Designing a nanobody against an IS110-like transposase domain

A tyrosine sits midway along a β-strand of this target, offering a partner both an aromatic ring and a stretch of backbone to pair with. The target is a transposase IS110-like N-terminal domain-containing protein from ecological metagenomes, and the binder is a nanobody. All structures and outcomes here are computed, not measured, and real binding may differ.

Target sequence: MYYIGIDVSKKDLSVFDGKKDLKFINKEGLKSFKKYLKKKVNFSDLVITFEPTGVYSLYLKEFCAKNSIKAYIVNPKKSHNFTRALGKRSKTDKIDARILYQFHKLIDLKVSSSR

Starting nanobody: QVQLVESGGGLVQAGGSLTLSCVASGRTSSINLMGWFRQAPGKEREFVAAINLSGGSTNYADSVKGRFTISRDDAKNTVYLQMNSLKPEETAVYYCAAFTERRHGFLYLIEVYWGQGTQVTVSS

Computed backbone of the complex, before any changes:
């Protein structure tokens, strides 16, 4: 399985593919992103993880659905002091995409057990 | 709708051991996965260990393999992290996390619940 973490903002998709940090323009850059992905992997082996960011993440969500790409949409639920426990997100989107990429260790565990 | 309460943190000397506990309450039947993350001051939060609650499969960060063990007690909705041979660089706030999953075709909707964290301090 090939895992990608994406931090979605209004302007950009900040992508971590396990080795490189990449940026694509949100919405308009999805064609370029698709070309990049097709050079790397069959979409049946691809898993993309991102947080919902309201309307700005809908373009990526639709992209994954239309291209039959597995998307793990991770919604952090608040428990007491959740915001304090995680700290504030870095302004650099690269850090957030790398955290979402690291989520794959949990995804791998679920895939191997859930058959 | 899920609450997580960690316990077992504290001060320990290097080479020592601690056991962390995380009790889940609320809508626990929807939880598929539980795990532990940690965050040292000024550092990124990092994965430590996870356990799949359906089959018991486990995964560990490379830095803790062979020293840490994650386990569960399904009757108590509790997961444990046994930490042996602790090193000073493992000083951090340790957070329990629980994950639920719903599927819509190729979309996997993941809800992550976090505890408040428990401080582990390893002195040399």
């Amino acid at each position: 399985m090939y895992y990608i973490g994406i931090d979605v903002s209004k302007k950009d998709l900040s992508v971590f593919d396990g080795k490189k940090d990449l940026k694509f323009i949100n919405k308009e850059g999805l064609k370029s992103f698709k070309k990049y992905l097709k050079k790397k992997v069959n979409f049946s082996d691809l898993v993309i993880t991102f947080e919902p960011t309201g309307v700005y993440s809908l373009y990526l969500k639709e992209f994954c659905a239309k291209n039959s790409i597995k998307a793990y949409i991770v919604n952090p639920k608040k428990s007491h002091n959740f915001t304090r426990a995680l700290g504030k997100r870095s302004k650099t989107d690269k850090i957030d995409a790398r955290i979402l990429y690291q989520f794959h260790k949990l995804i791998d565990l679920k895939v191997s057990s859930s058959r | 709708q899920v609450q997580l309460v960690e316990s077992g943190g504290g001060l320990v000397q290097a080479g020592g051991s601690l056991t962390l506990s995380c009790v889940a309450s609320g809508r626990t039947s929807s939880i598929n996965l539980m795990g532990w993350f940690r965050q040292a001051p000024g550092k990124e939060r990092e994965f430590v260990a996870a356990i799949n609650l359906s089959g018991g499969s486990t995964n560990y960060a490379d830095s803790v393999k062979g020293r840490f063990t994650i386990s569960r007690d399904d009757a108590k909705n509790t997961v444990y992290l046994q930490m042996n041979s602790l090193k000073p660089e493992e000083t951090a706030v340790y957070y329990c996390a629980a994950f639920t999953e719903r599927r819509h075709g190729f979309l996997y909707l993941i809800e992550v619940y976090w505890g408040q964290g428990t401080q582990v301090t390893v002195s040399s």

Numbering runs sequentially along each chain, without an antibody scheme. The binder's CDR3 pairs with the strand around the target's Tyr72, while its framework and other loops meet the helical surface around the target's Leu106. Each variant is made from the best design so far, the incumbent.

We begin with S57W, F106Y, Y108I and I110Y. The binder's Ser57 grazes the target's Leu109, while Phe106, Tyr108 and Ile110 line the target strand. The predicted grip loosens greatly, and no reliable pose emerges. Crowding by the larger rings is one possible cause.

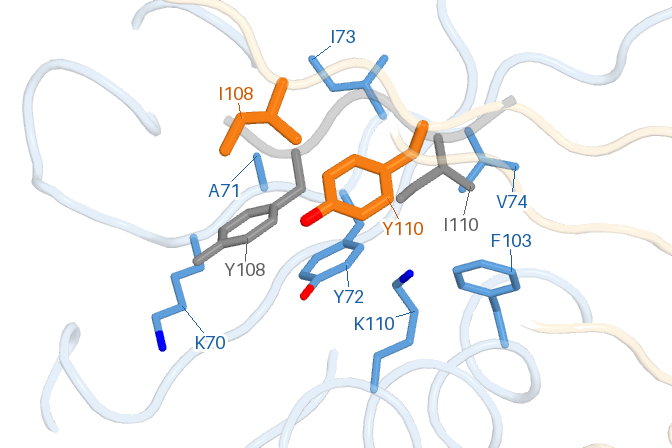
I110Y and Y108I overlaid on the earlier pose near target Tyr72 and Val74, with old side chains gray, new ones orange and target residues blue. These views use one predicted model apiece and draw its polar contacts as dashes; the text follows the consensus of the predictions, so the two can differ.

Next, L33V and I110V shorten the binder's Leu33, which touches target Leu106, Leu109 and Lys110, and Ile110, which touches target Tyr72, Val74 and Phe103. The variant roughly keeps its predicted affinity, and the incumbent stays. Val33 retains only target Leu106. Val110 gives up Phe103 but keeps its backbone hydrogen bonds, and the binder's Val112 now reaches that ring, perhaps compensating.

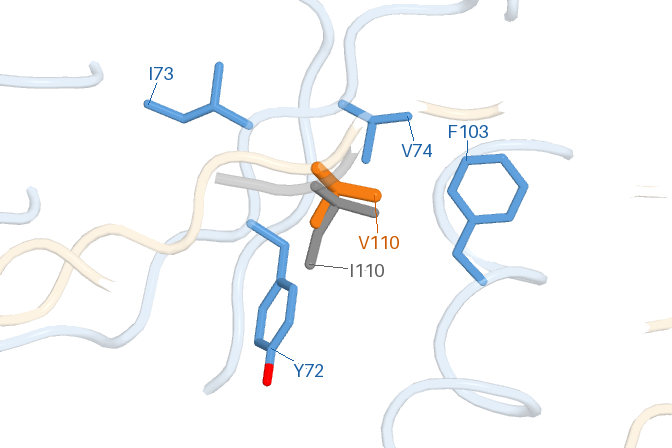
I110V beside target Tyr72, Val74 and Phe103.

L33I, E101G, Y108L and Y113F come together. Besides Leu33 and Tyr108, they replace the binder's Glu101, salt-bridged to target Lys110, and Tyr113, which rests on target Lys77. Modelled binding declines, with no dependable pose. The lost salt bridge may contribute, but no substitution is tested alone.

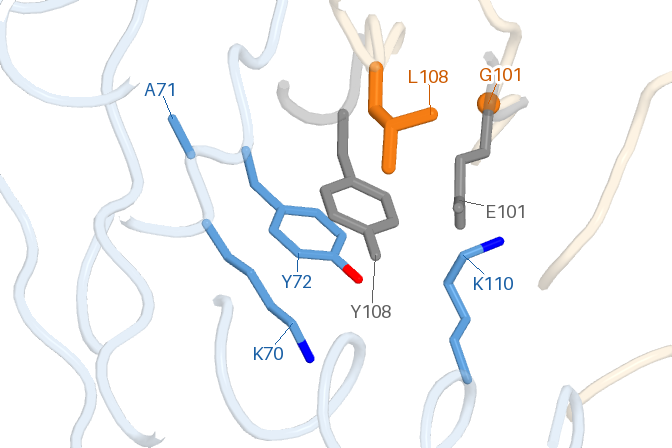
Y108L and E101G overlaid on the earlier pose near target Tyr72 and Lys110.

F99Q, H104L, F106G and I110V all fall in CDR3. There Phe99 covers target Phe103 and Leu106, His104 has no steady partner, Phe106 lies over target Ser68 to Lys70, and Ile110 meets the strand. The set is predicted to reduce affinity sharply and leaves the pose uncertain. Val110 was tolerated earlier, so the missing phenylalanines are likelier suspects.

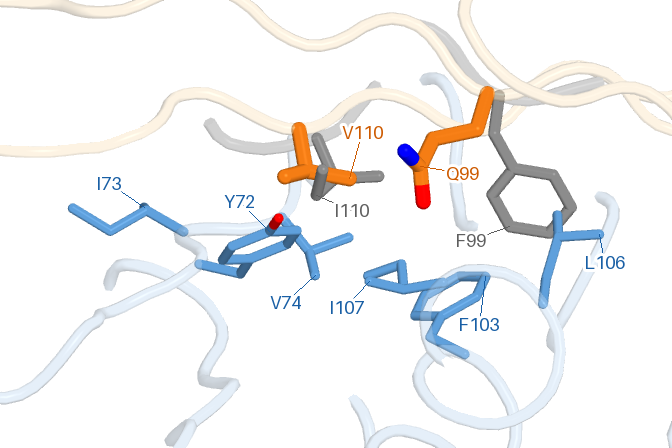
I110V and F99Q with target Val74, Phe103 and Leu106.

N52K and E111D replace the binder's Asn52, which touches target Leu109 and hydrogen-bonds to Ser113, and Glu111, salt-bridged to target Lys77. Computed binding resembles the incumbent's, and neither substitution is kept. Lys52 bonds to the backbone of target Lys110 instead. The shorter Asp111 touches Lys77 without a salt bridge, suggesting that this bridge is dispensable.

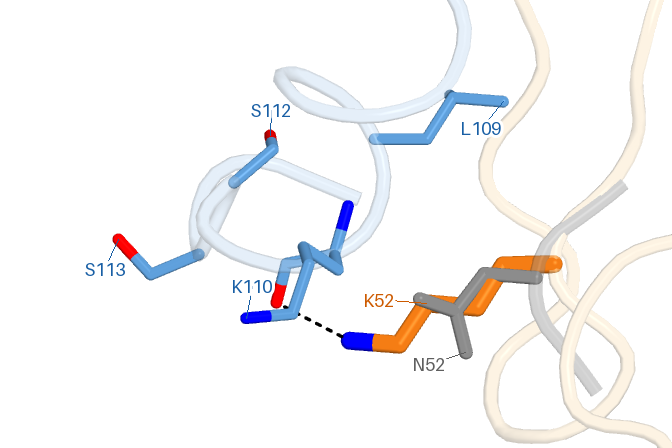
N52K near target Leu109, Lys110 and Ser113.

The binder is then altered by I51L and F106A. Its Ile51 only brushes target Leu109, whereas Phe106 covers target Ser68 to Lys70. The expected grip weakens, and the pose is unresolved. Alanine probably offers too little surface at the start of the strand.

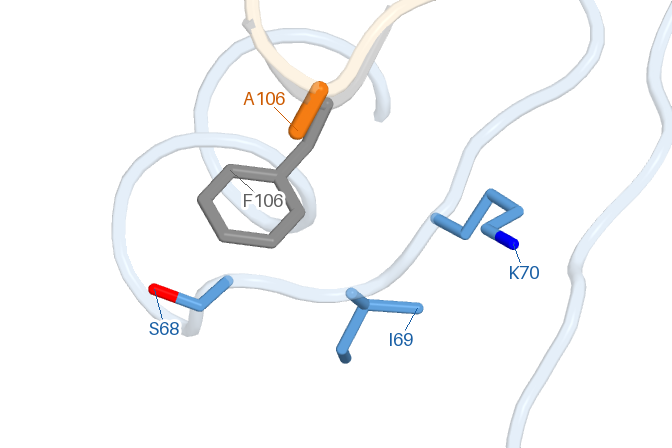
F106A beside target Ser68, Ile69 and Lys70.

L33E and E111Q change the binder's Leu33, next to target Leu106 and Leu109, and Glu111, the partner of target Lys77. This variant loses predicted affinity and has no trustworthy pose. Placing a carboxylate against leucines is plausibly the greater cost.

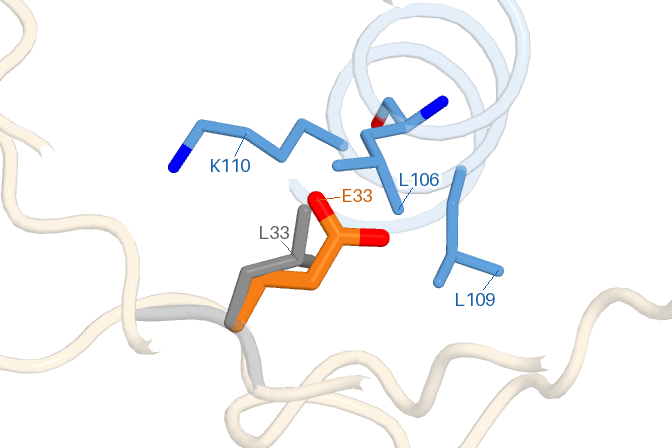
L33E overlaid on the earlier pose near target Leu106, Leu109 and Lys110.

F106Y and Y108W enlarge the binder's Phe106, on target Ser68 to Lys70, and Tyr108, on target Lys70 and Tyr72. Modelled binding falls steeply, and no pose is convincing. Extra bulk may keep the backbones from pairing.

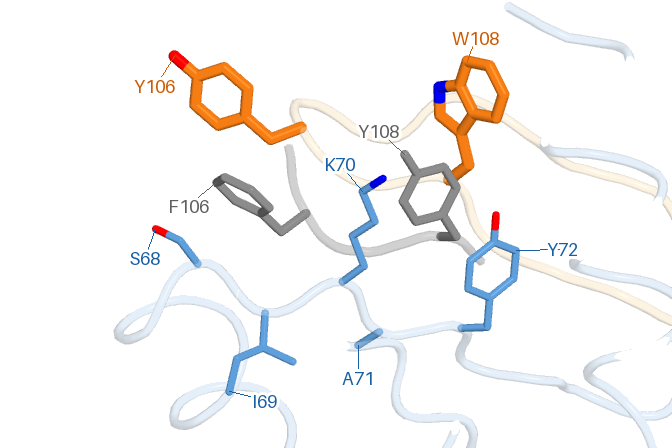
F106Y and Y108W overlaid on the earlier pose along target Ser68 to Tyr72.

F106L and Y108F trim the same binder side chains, over the target's Ser68 to Tyr72. They are predicted to enhance affinity, and this variant becomes the incumbent. The new Leu106 lets go of target Ile69, Phe108 keeps the tyrosine's contacts, and the backbone pairing survives. The binder's Leu107 now meets target Ile73, and Val112 meets target Phe103. Slimmer side chains may help the loop settle, though the credit belongs to both substitutions jointly.

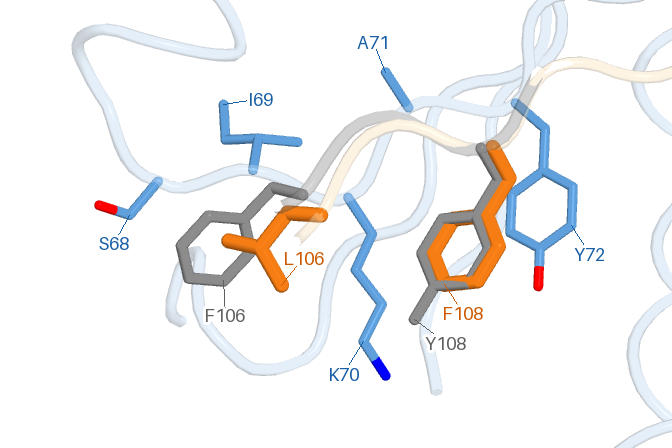
Y108F and F106L along target Ser68 to Tyr72.

F99Y and V112I modify the binder's Phe99, on target Phe103 and Leu106, and Val112, on target Val74 and Phe103. Computed binding trails the incumbent's. Ile112 keeps the valine's contacts and the binder's Trp114 gains backbone hydrogen bonds, but Tyr99 only skims the target. Its hydroxyl may be unwelcome on this nonpolar patch.

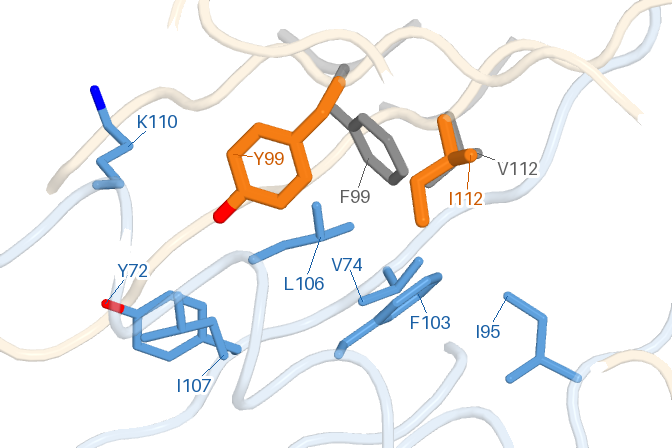
V112I and F99Y near target Val74, Phe103 and Leu106.

With I51F and Y113L, the changes fall on the binder's Ile51, hardly in reach of target Leu109, and Tyr113, against target Lys77. The predicted grip is much looser, with no settled pose. Position 51 usually points into a nanobody's core, so a ring there could disturb the fold.

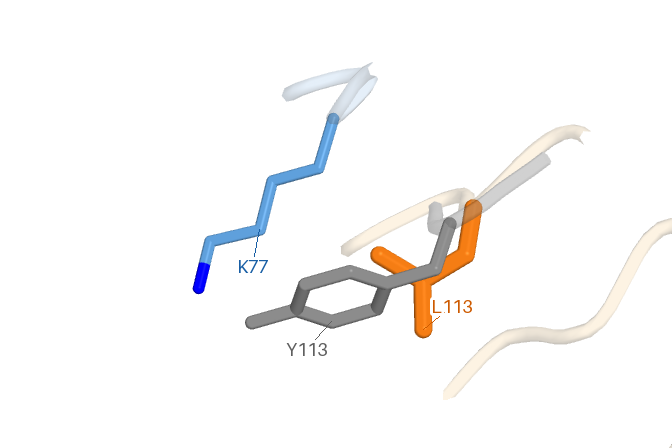
Y113L beside target Lys77.

L107G and V112L replace the binder's Leu107, on target Ile73, and Val112, on target Val74 and Phe103. The variant loses much of its expected affinity, and its placement is uncertain. Glycine removes a packing side chain and makes the backbone more flexible, which could undermine the pairing.

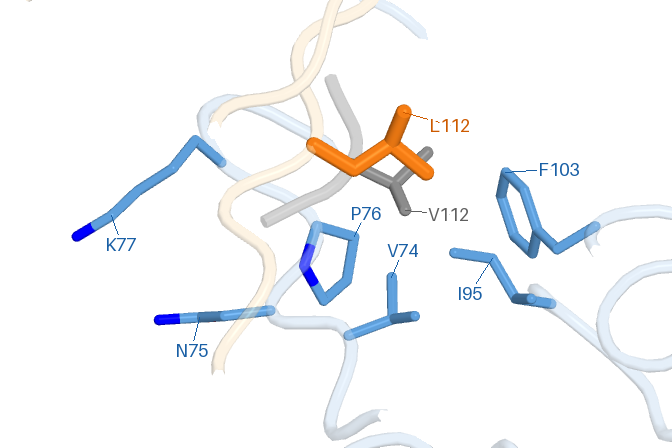
V112L amid target Val74, Pro76 and Phe103.

A50V, N52W, L107Y and F108L follow. The binder's Ala50 grazes target Leu106 and Leu109, Asn52 bonds to target Ser113, and Leu107 and Phe108 flank the target strand. Modelled binding drops heavily, with no credible pose. Most of these substitutions add bulk, so crowding is conceivable.

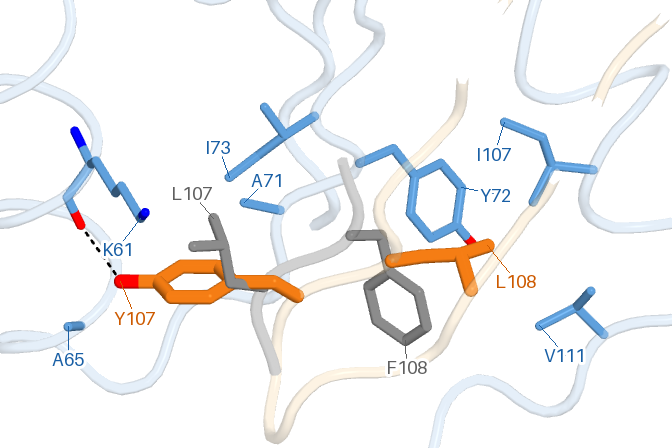
F108L and L107Y near target Tyr72 and Ile73.

N59R, L107S, F108I and E111D replace the binder's Asn59, hydrogen-bonded to the backbone of target Lys105, and its contacts with target Ile73, Tyr72 and Lys77. They are predicted to cut affinity severely, leaving no reliable pose. Asp111 was tolerated before, which points toward the others without singling one out.

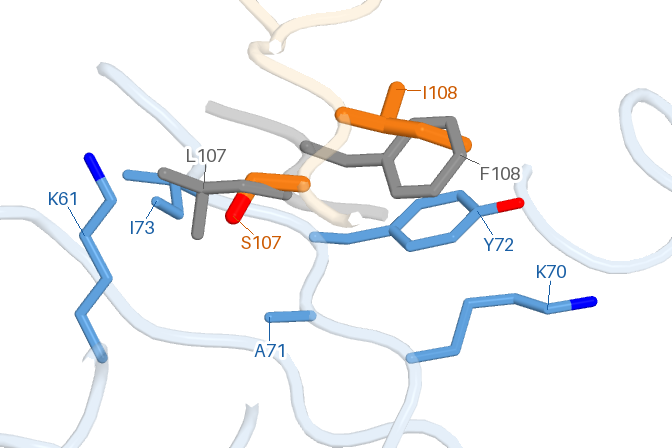
F108I and L107S near target Lys70, Tyr72 and Ile73.

L33M and F108D exchange the binder's Leu33, now on target Leu109 and Lys110, and Phe108, on target Lys70 and Tyr72. Computed binding falls short of the incumbent's, and the pose shifts. Met33 touches target Leu106 and Lys110. Asp108 hydrogen-bonds to Tyr72 but loses Lys70 and the backbone bond to target Ala71, so a charge here may fray the pairing.

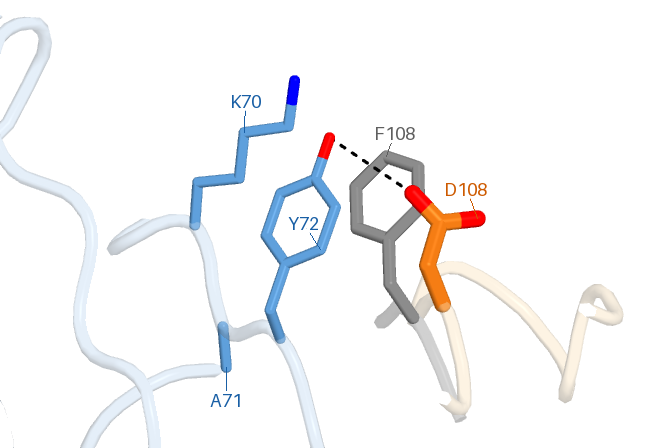
F108D with target Lys70, Ala71 and Tyr72.

Next the binder takes N32G and L106E. Its Asn32 is at the edge of target Lys110, and its Leu106 rests on target Ser68 and Lys70. The predicted grip slackens greatly, and no clear pose remains. Despite the nearby lysine, position 106 seems to prefer nonpolar packing to a negative charge.

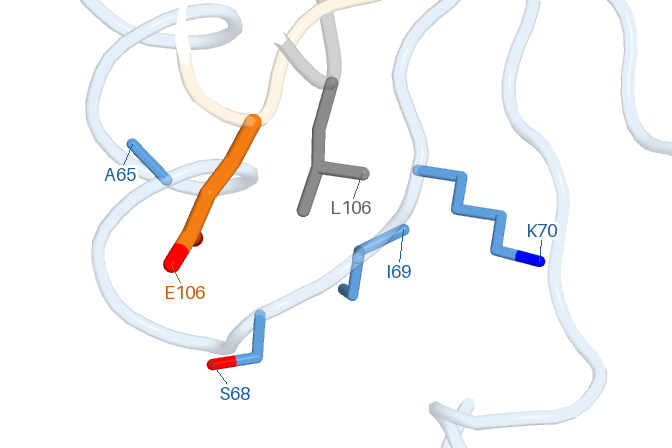
L106E near target Ser68, Ile69 and Lys70.

L33M and V112N alter the binder's Leu33, on target Leu109 and Lys110, and Val112, on target Val74 and Phe103. This variant suffers a large loss of predicted affinity and lacks a dependable pose. An amide likely suits those hydrophobic neighbors poorly, though Met33 may share the blame.

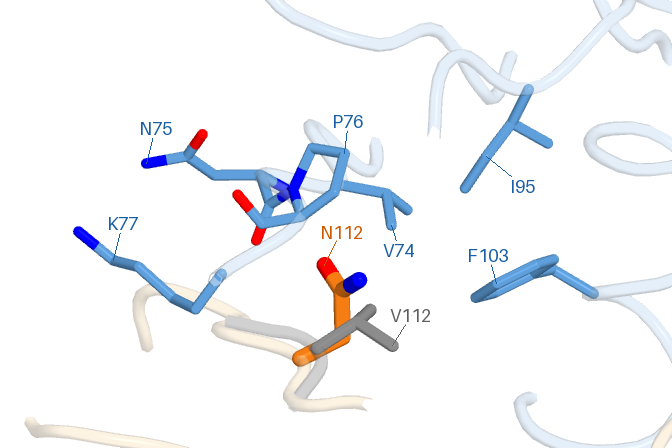
V112N overlaid on the earlier pose near target Val74 and Phe103.

L33V and V112L revisit those binder positions, by target Leu109 and Phe103 respectively. Modelled binding improves, giving a new incumbent. Val33 adds target Leu106, the binder's Arg45 reaches target Ile99, and Leu112 keeps the valine's partners, perhaps filling the space better. In hindsight, glycine was probably the trouble when L107G accompanied V112L.

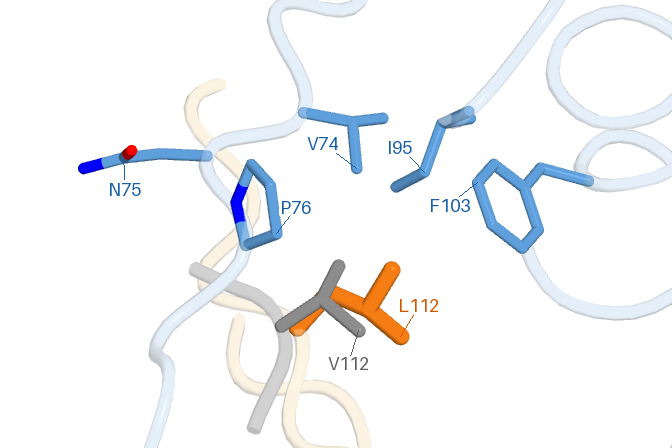
V112L with target Val74, Pro76 and Phe103.

N52R, L107T, F108L and I110V change the binder's Asn52, now bonded to the backbone of target Leu109, and the side chains on target Lys70 to Val74. They are predicted to enhance affinity greatly and are kept. Arg52 bonds to the backbone of target Ile107. Thr107, Leu108 and Val110 hold target Ile73, Tyr72 and Val74 respectively, with the pairing intact. The binder's Ser57 gains target Leu109 and Phe99 gains target Ile107, while Glu101 and Arg45 lose packing contacts. Compact, strand-friendly side chains may seat the binder more snugly. Leu108 also appeared in weaker variants, so its value seems to depend on context.

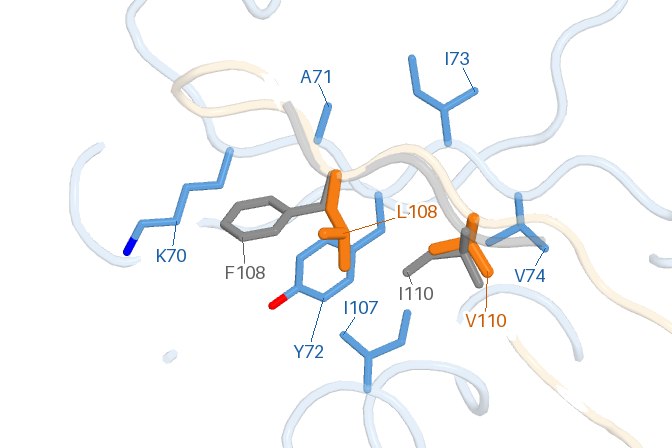
F108L and I110V along target Lys70 to Val74.

That variant is the overall best, with a confidently modelled interface and far stronger predicted binding than the start. It carries L33V, N52R, F106L, L107T, Y108L, I110V and V112L.

Final sequence: QVQLVESGGGLVQAGGSLTLSCVASGRTSSINVMGWFRQAPGKEREFVAAIRLSGGSTNYADSVKGRFTISRDDAKNTVYLQMNSLKPEETAVYYCAAFTERRHGLTLLVELYWGQGTQVTVSS

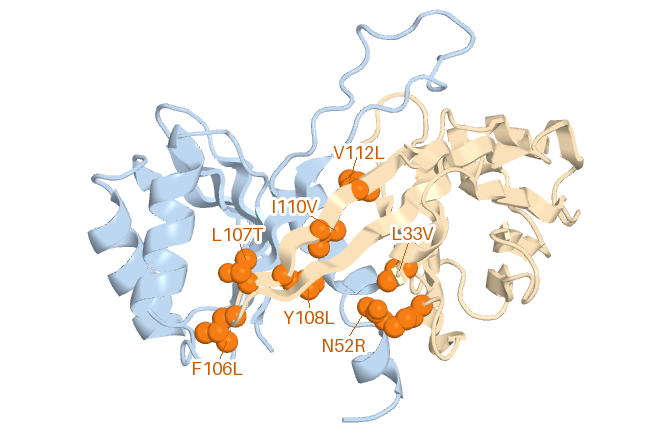
The final complex, with the target pale blue, the binder pale orange and side chains that differ from the start as orange spheres.

The predictions favor a binder that pairs its backbone with the target's Ala71, Ile73, Asn75 and Lys77, using CDR3 positions 106, 108, 110 and 112. Those positions do best with moderate hydrophobic side chains, here leucine, leucine, valine and leucine, with threonine at 107 against target Ile73. The target's Phe103, Leu106 and Leu109 form a second nonpolar surface, covered by the binder's Val33, Phe37, Phe47, Ala50 and Phe99, while Arg52 and Asn59 hydrogen-bond to the nearby target backbone. The starting salt bridges to the target's lysines appear optional.

The predictions disfavor added aromatic bulk along the strand, glycine or alanine at 106, glycine at 107, acids at 33, 106 or 108, and polar groups at 99 or 112. Since every variant combines substitutions, these are tendencies across combinations and not verdicts on single residues.